# Side-chain swaps in a nanobody directed at an S24 family peptidase

The surface considered here belongs to an S24 family peptidase from Gammaproteobacteria and comprises several strands, a helix and neighbouring loops. The binder is a 113-residue nanobody. All structures and binding effects below come from computation, not experiment.

Target sequence: MPPEDELPLDLKELIEKETTGSCGEAELFALQVLDDSMEPEFAKGCIIVIDPTGIIRNGSFVLAQLDDGELIFRQLLVQEDRYYLKPMRSRYETIEIPDLDRIKGVIVQRAGTRRSYHKHYD

Starting nanobody: QVQLVESGGGLVQPGRSLRLSCAASGYTNVKFPMAWYRQAPGKQRELVASIFINGSTNYADSVKGRFTISRDNGKNTVYLQMNSLKPEDTAVYYCNVEGLDYWGQGTQVTVSS

Co-folded model of the target and the binder:
Amino acid sequence: MPPEDELPLDLKELIEKETTGSCGEAELFALQVLDDSMEPEFAKGCIIVIDPTGIIRNGSFVLAQLDDGELIFRQLLVQEDRYYLKPMRSRYETIEIPDLDRIKGVIVQRAGTRRSYHKHYD
Amino acid sequence: QVQLVESGGGLVQPGRSLRLSCAASGYTNVKFPMAWYRQAPGKQRELVASIFINGSTNYADSVKGRFTISRDNGKNTVYLQMNSLKPEDTAVYYCNVEGLDYWGQGTQVTVSS
């Protein structure tokens, strides 16, 4: 059963707790994960908080833009100067991207219906 | 590229209603926070309403109580129900994915007697 009836989470409160900058700082935003491709690390229906200016590293969880312009949530794998968008479940395909300009932001937090599910990434 | 297509605009008399739609495509496994903006001739684009992923909403003071933003469950399609329209609501209305710089082409709303 999808968790679409799920979240009493106050997203503004969550984002405000992550934001400590004054003026001119990057604005974080939140998305909801719609499928199981990033399980078990990101449950279907959970909330991800994204920093558009976040530092991109091998293994970062990312929001990326594909060749056709579609946005997708995956894990970045960097191997021998090649870049891949990897799912966490093997039945989904790994997609190669040509460069890191395709990365639109880095996931900095995972959130759910319980505060015990909240996790920071970096 | 994420594509946003607005529809539902038109010419209406004051006091009437319109319902705008914004269909988003070009995504696979994420749901966006979305917003409606408007721009009247000679003015800057202004926020009208936003809807967050948890369903919470925010409205400009000028439209509170008259406009309602809503979303289809599990989709990135949003609506703006505009009731009790006034001539000052005349503008091109745009939808936008909050936090990302993606905009639709806009739909014209004209409120005139």

Numbering is sequential along each chain, without an antibody scheme. Swaps are always in the binder, and their contact partners in the target. Each mutant is built on and compared with the parent sequence, the best design so far.

## 1. Gly26Arg, Tyr27Phe and Asn29Phe

These swaps lie in CDR1, whose contacts are unknown because the starting nanobody cannot be placed reliably on the target. Together they are expected to weaken binding. The mutant's placement is equally uncertain, so the comparison is tentative and the parent sequence stays.

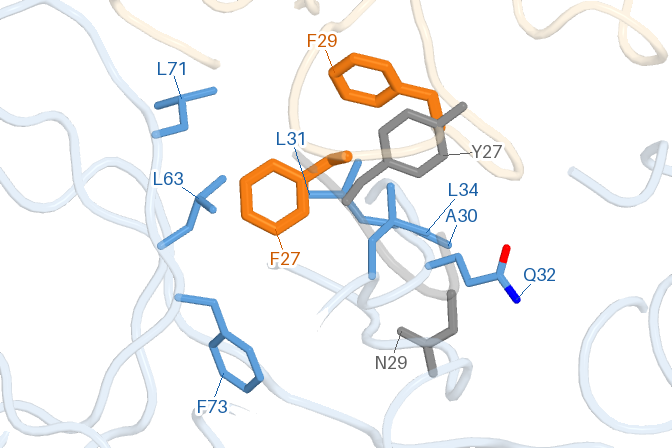
Asn29Phe and Tyr27Phe near target Leu31, Leu71 and Phe73, with the parent overlaid on the mutant's pose (old side chains gray, new ones orange, target residues blue). Only one of the repeated predictions is pictured each time, with dashes for its possible hydrogen bonds; the text follows the consensus of the predictions, so the two can differ.

## 2. Asn29Leu

Binder Asn29, with no established partners, becomes leucine. According to the prediction, this variant binds worse than the parent sequence. It too lacks a dependable pose, and the swap is dropped.

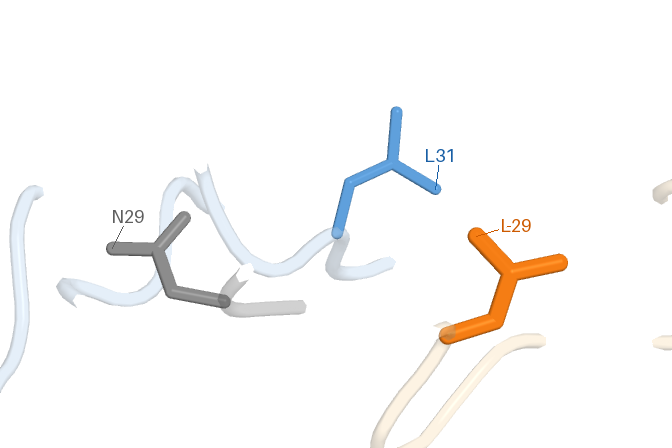
Asn29Leu near target Leu31, with the parent overlaid on the mutant's pose.

## 3. Asn29Met

The same asparagine becomes a flexible methionine. The computed result is weaker binding, again without a trustworthy pose to explain it, and Asn29 remains.

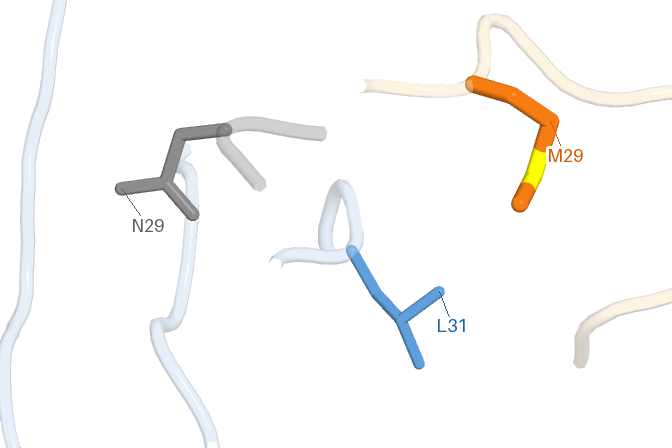
Asn29Met near target Leu31, with the parent overlaid on the mutant's pose.

## 4. Leu100Asp

Leu100 of CDR3, whose contacts are also undefined, becomes acidic. With Leu100Asp, the modelled binder holds the target less firmly. Neither complex is well determined, so the leucine is kept on uncertain evidence.

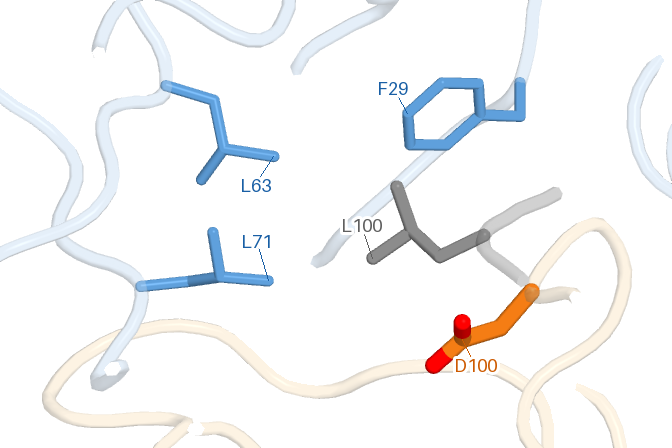
Leu100Asp beside target Phe29, Leu63 and Leu71.

## 5. Lys31Met, Asn54Trp and Gly99Trp

One residue changes in each CDR, none with known contacts. The combination is expected to improve binding greatly and becomes the parent sequence.

A well-defined pose now appears. Met31 packs against target Gln32 and Leu34 and forms a backbone-to-backbone hydrogen bond with Gln32. Trp54 lies against target Asp5, Leu7, Ile15, Ala30 and Ile47, while Trp99 meets Phe29, Ile50, Pro52 and Leu63. Covering these mostly nonpolar patches plausibly anchors the binder, although no single swap can be credited.

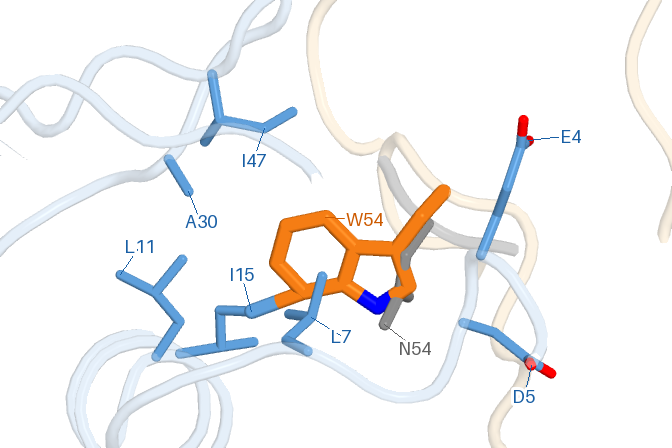
Asn54Trp among target Asp5, Leu7, Ile15, Ala30 and Ile47.

## 6. Val30Tyr

Val30 in CDR1 rests against target Leu31 and Phe73. The Val30Tyr variant is predicted to bind worse than the parent sequence and is discarded.

Tyrosine keeps both partners, reaches Ile72 and hydrogen-bonds to the Phe73 backbone, but the pose shifts. Binder Asn29 loses its bonds to target Ser37 and the Phe73 backbone, and Met31 stops packing against Gln32. The ring probably fits only at its neighbours' expense.

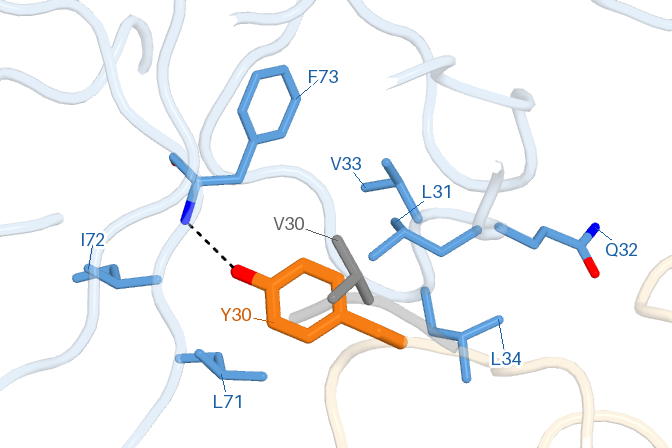
Val30Tyr beside target Leu31, Ile72 and Phe73.

## 7. Asn29Gln, Val30Glu and Phe32Asn

Binder Asn29 hydrogen-bonds to target Asp35, Ser37 and the backbones of Leu34 and Phe73. Val30 touches target Leu31 and Phe73, and Phe32 touches Leu31 and Leu71. Computed binding is much weaker, and the mutant is rejected.

No reliable pose survives. Polar groups on a hydrophobic patch and a longer amide at position 29 could each contribute.

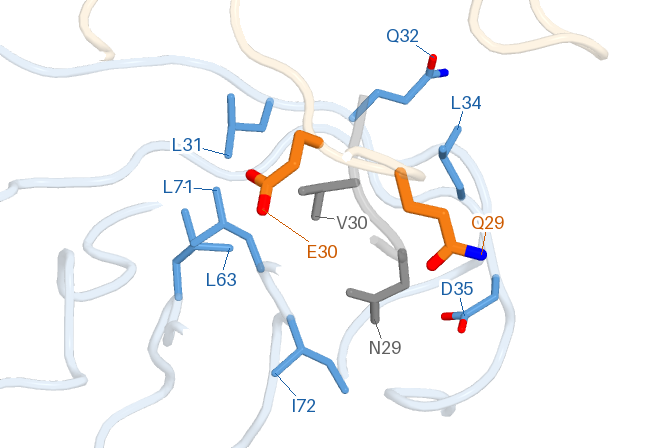
Asn29Gln and Val30Glu near target Leu31, Leu34 and Asp35, with the mutant overlaid on the parent's pose.

## 8. Asn29Ser and Trp99Asn

Binder Asn29 holds the polar network just described, while Trp99 covers target Phe29, Ile50, Pro52 and Leu63. With these swaps, the modelled binder grips more firmly, and both are carried forward.

Ser29 keeps the Leu34 backbone bond and trades the others for one to the Leu71 backbone. Asn99 retains target Phe29 and hydrogen-bonds to Glu27. Binder Leu100 now reaches target Phe29 and Leu63, and Glu98 reaches Thr19, although Gln1 loses its backbone bond to Asp68. Removing the indole may let CDR3 settle more closely.

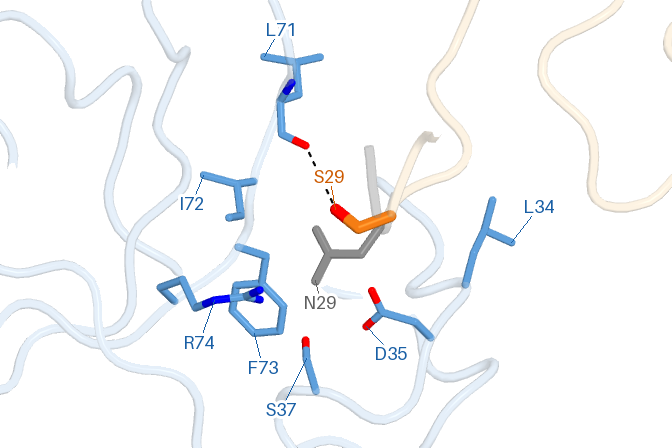
Asn29Ser beside target Leu34, Asp35, Ser37, Leu71 and Phe73.

## 9. Ser29Phe, Val30Ala and Phe32Pro

In CDR1, Ser29 bonds to the backbones of target Leu34 and Leu71, Val30 touches Leu31, and Phe32 touches Leu71. These swaps are expected to weaken binding severely and are not kept.

The binder can no longer be placed with confidence. A ring in a polar site, reduced packing from alanine and a proline-constrained backbone are all plausible causes.

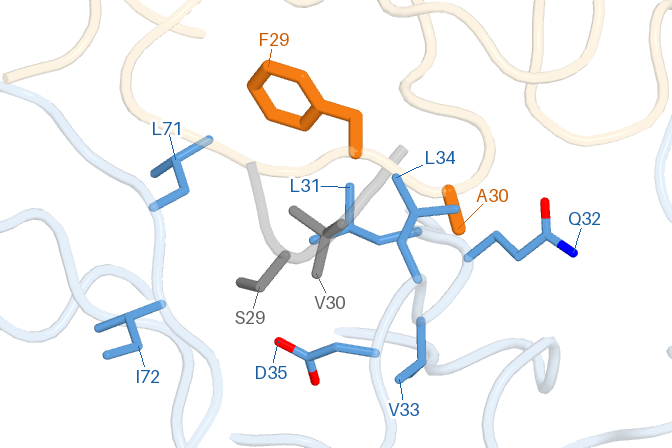
Ser29Phe and Val30Ala near target Leu31, Leu34 and Leu71, with the mutant overlaid on the parent's pose.

## 10. Ser29Asn

Binder Ser29, bonded to the target's Leu34 and Leu71 backbones, reverts to asparagine. According to the prediction, the variant binds better than the parent sequence, which it replaces.

Asn29 recovers its bonds to target Asp35, Ser37 and the Phe73 backbone. Binder Gly26 and Thr28 gain backbone bonds with target Leu71, as does Gln1 with Asp68. The amide, both donor and acceptor, seems to align the loop. Since this design differs from mutant 5 only by Trp99Asn, that swap accounts for the predicted gain in mutant 8.

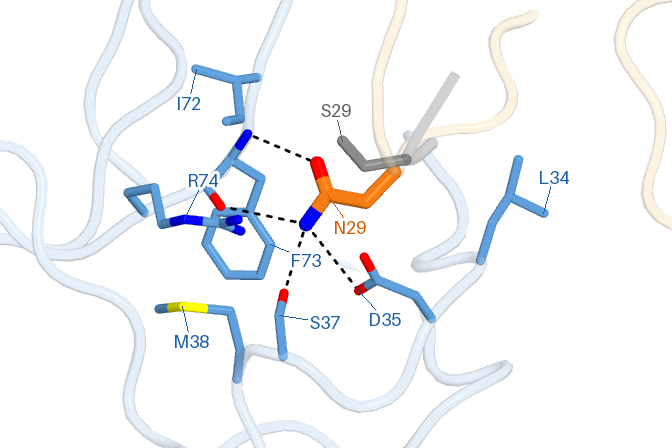
Ser29Asn beside target Leu34, Asp35, Ser37 and Phe73.

## 11. Thr28Asn

Thr28 in CDR1 hydrogen-bonds to target Glu70, pairs with the Leu71 backbone and leans on Ile72. The calculation gives weaker binding for Thr28Asn, so threonine stays.

Asparagine preserves these interactions and adds packing against Glu70, so the contacts do not explain the loss. Threonine's branched side chain may better support an extended backbone.

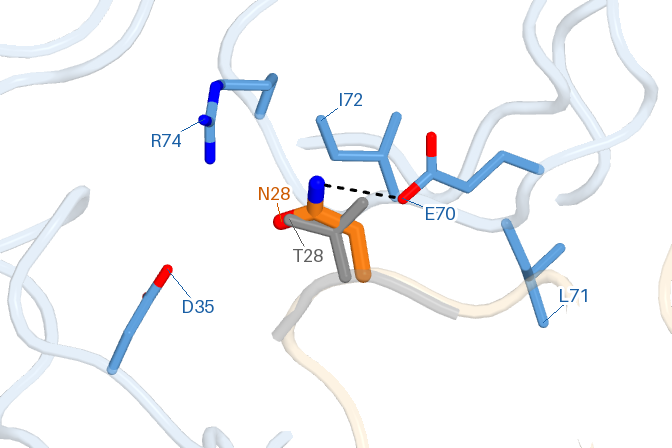
Thr28Asn beside target Glu70, Leu71 and Ile72.

## 12. Phe52Ile and Tyr102Trp

Phe52 in CDR2 lies on the target helix at Ile15, Glu16 and Thr19, and Tyr102 in CDR3 hydrogen-bonds to Gln65. With both swaps, the modelled binder holds far less firmly, and neither is retained.

Ile52 makes no persistent contact, and Trp102 moves to target Leu71. CDR1 also rearranges: Gly26 and Thr28 lose their backbone pairing with Leu71, and Thr28 its bond to Glu70, despite some new contacts from Tyr27 and Thr28. Either the uncovered helix or the disturbed loop could be responsible.

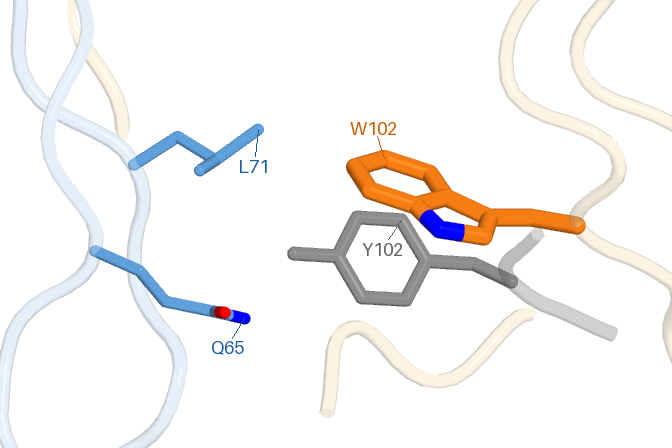
Tyr102Trp beside target Gln65 and Leu71.

## 13. Phe32Val, Asn99Arg and Tyr102His

Binder Phe32 touches target Leu71, Asn99 now bonds to Thr19 and touches Phe29, and Tyr102 bonds to Gln65. This combination is expected to improve binding and becomes the parent sequence.

Val32 packs against target Leu31, Arg99 stays on Phe29, and His102 meets Leu71. Binder Tyr27 also reaches Leu71 and Thr28 gains another bond to its backbone, while Val30 leaves Leu63. Smaller residues at 32 and 102 may allow closer packing around Leu71, but the individual contributions are unresolved.

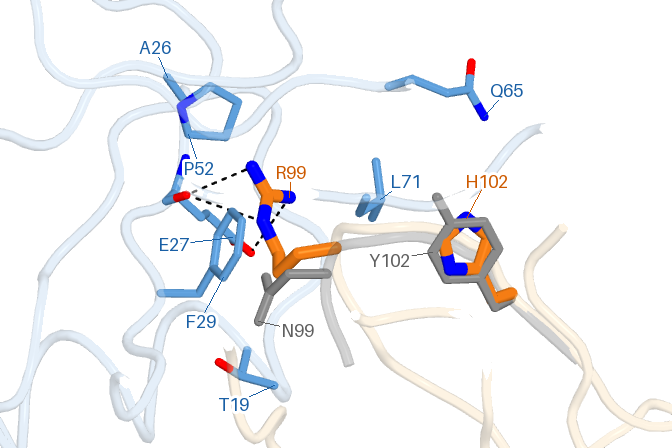
Asn99Arg and Tyr102His near target Thr19, Phe29, Gln65 and Leu71.

## 14. Gly26Leu and Thr28Ser

Both CDR1 residues pair with the backbone of target Leu71, and Thr28 also engages Glu70 and Ile72. The variant is predicted to bind far worse than the parent sequence and is set aside.

Leu26 and Ser28 only graze this strand, while binder Gln1 loses target Asp68 and Glu98 loses Thr19. The pairing may depend on glycine's conformational freedom, threonine's branching, or both.

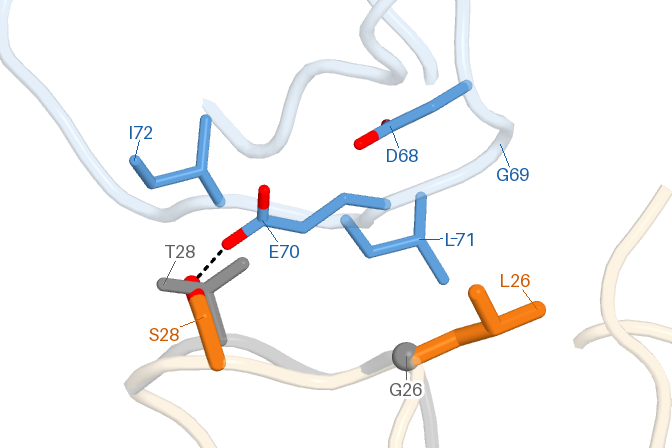
Gly26Leu and Thr28Ser along target Asp68, Gly69, Glu70, Leu71 and Ile72.

## 15. Phe52His, Gly55Lys and Arg99Trp

In CDR2, Phe52 covers the target helix and Gly55 brushes Pro2, while Arg99 in CDR3 rests on Phe29. Computed binding is weaker, and the parent sequence stands.

His52 merely skims target Ala30, and Lys55 finds no lasting partner. Trp99 covers target Phe29, Leu31 and Leu63, but binder Leu100 loses Phe29 and Leu63, and Glu98 loses Thr19. This reverses the changes in mutant 8, suggesting that the indole displaces its neighbours, though the lost helix contact may also matter.

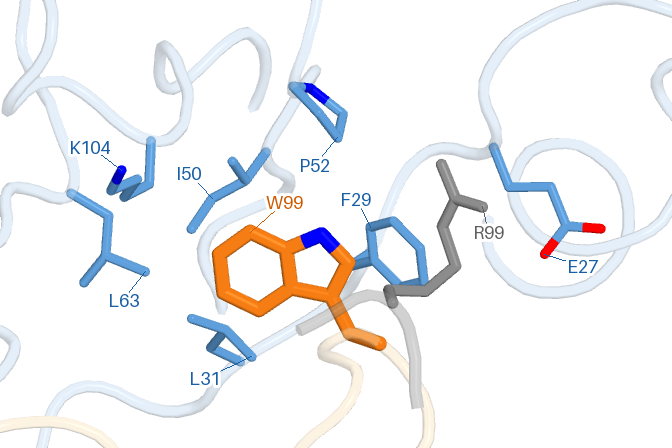
Arg99Trp beside target Phe29, Leu31 and Leu63.

## 16. Asn29Asp, Ser56Tyr and Leu100Arg

Binder Asn29 holds its network around target Asp35 and Ser37, Ser56 in CDR2 hydrogen-bonds to Glu16, and Leu100 packs against Phe29, Leu63 and Leu71. With these swaps, the modelled grip is much looser, and the mutant is discarded.

Asp29 gains a salt bridge to target Arg74 but sits near the like-charged Asp35. Tyr56 turns to target Met1, Pro2 and Ile15, Arg100 scarcely reaches Phe29, and the pose shifts. Repulsion and lost hydrophobic packing may outweigh the new contacts.

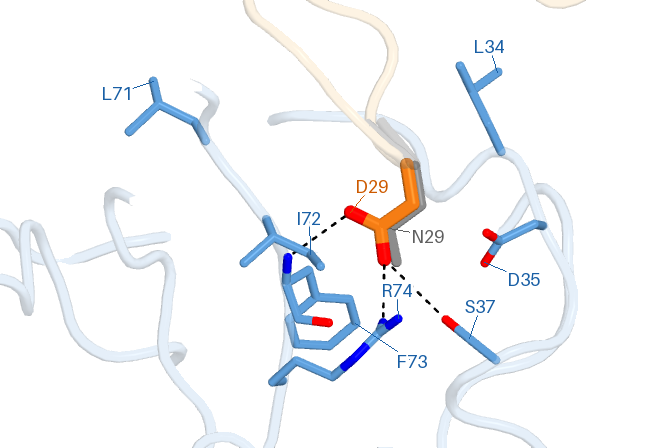
Asn29Asp beside target Asp35, Ser37, Phe73 and Arg74.

## 17. Gly26Pro, Phe52Tyr and Ser56Asp

Binder Gly26 pairs with target Leu71, Phe52 covers the helix, and Ser56 bonds to Glu16. These swaps are expected to weaken binding greatly and are rejected.

Pro26, which lacks a backbone amide hydrogen, only brushes target Glu70. Tyr52 has no stable contact, Asp56 hardly meets Lys12, and binder Trp54 loses its bond to Glu16. Broken backbone pairing and an acid introduced near Glu16 are possible causes.

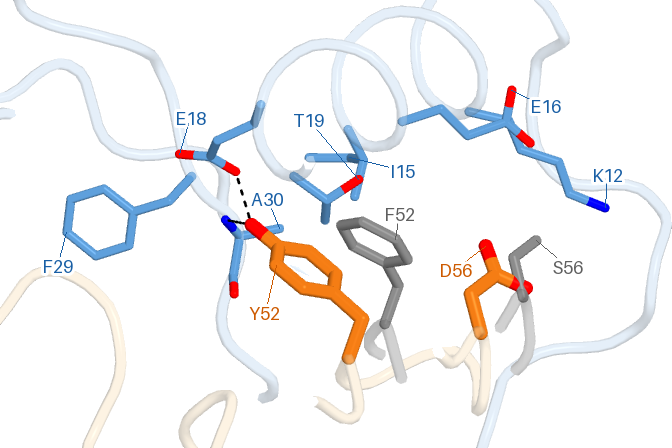
Phe52Tyr and Ser56Asp near target Lys12, Ile15, Glu16 and Thr19.

## What the predictions favor

Mutant 13 is the best design, carrying Lys31Met, Phe32Val, Asn54Trp, Gly99Arg and Tyr102His. Its interface is confidently modelled, and its predicted binding far exceeds that of the starting nanobody.

Final sequence: QVQLVESGGGLVQPGRSLRLSCAASGYTNVMVPMAWYRQAPGKQRELVASIFIWGSTNYADSVKGRFTISRDNGKNTVYLQMNSLKPEDTAVYYCNVERLDHWGQGTQVTVSS

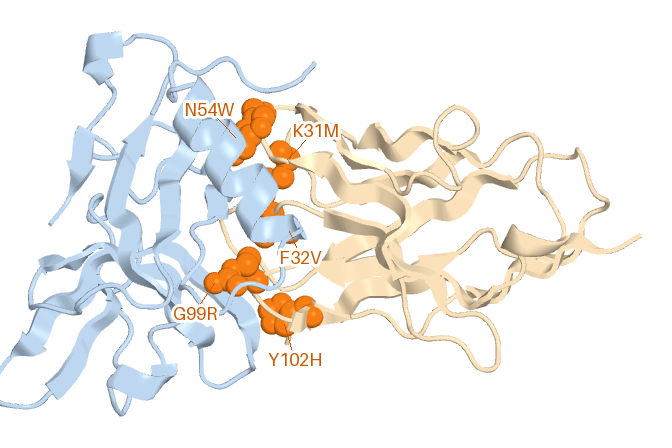
The final complex, with the target pale blue, the binder pale orange and side chains that differ from the start as orange spheres.

The predictions favor a CDR1 that pairs with the target's backbone, through Gly26 and Thr28 at Leu71, Asn29 at Leu34 and Met31 at Gln32. Single swaps support threonine at 28, the short neutral amide of asparagine at 29, and compact valine over tyrosine at 30.

Evidence elsewhere comes mostly from combined swaps. It favors Phe52 and Trp54 against the target helix, small polar Ser56 at Glu16, and hydrophobic Leu100 on target Phe29, Leu63 and Leu71. Val32 and His102 suit the neighbouring nonpolar surface, and position 99 accommodates asparagine or arginine.

The changes to avoid are bulk that displaces neighbours at 30 or 99, replacement of Gly26 or Phe52, acids near target Asp35 or Glu16, and charge at 100. In these models, a larger side chain rarely repays the surrounding contacts it disrupts.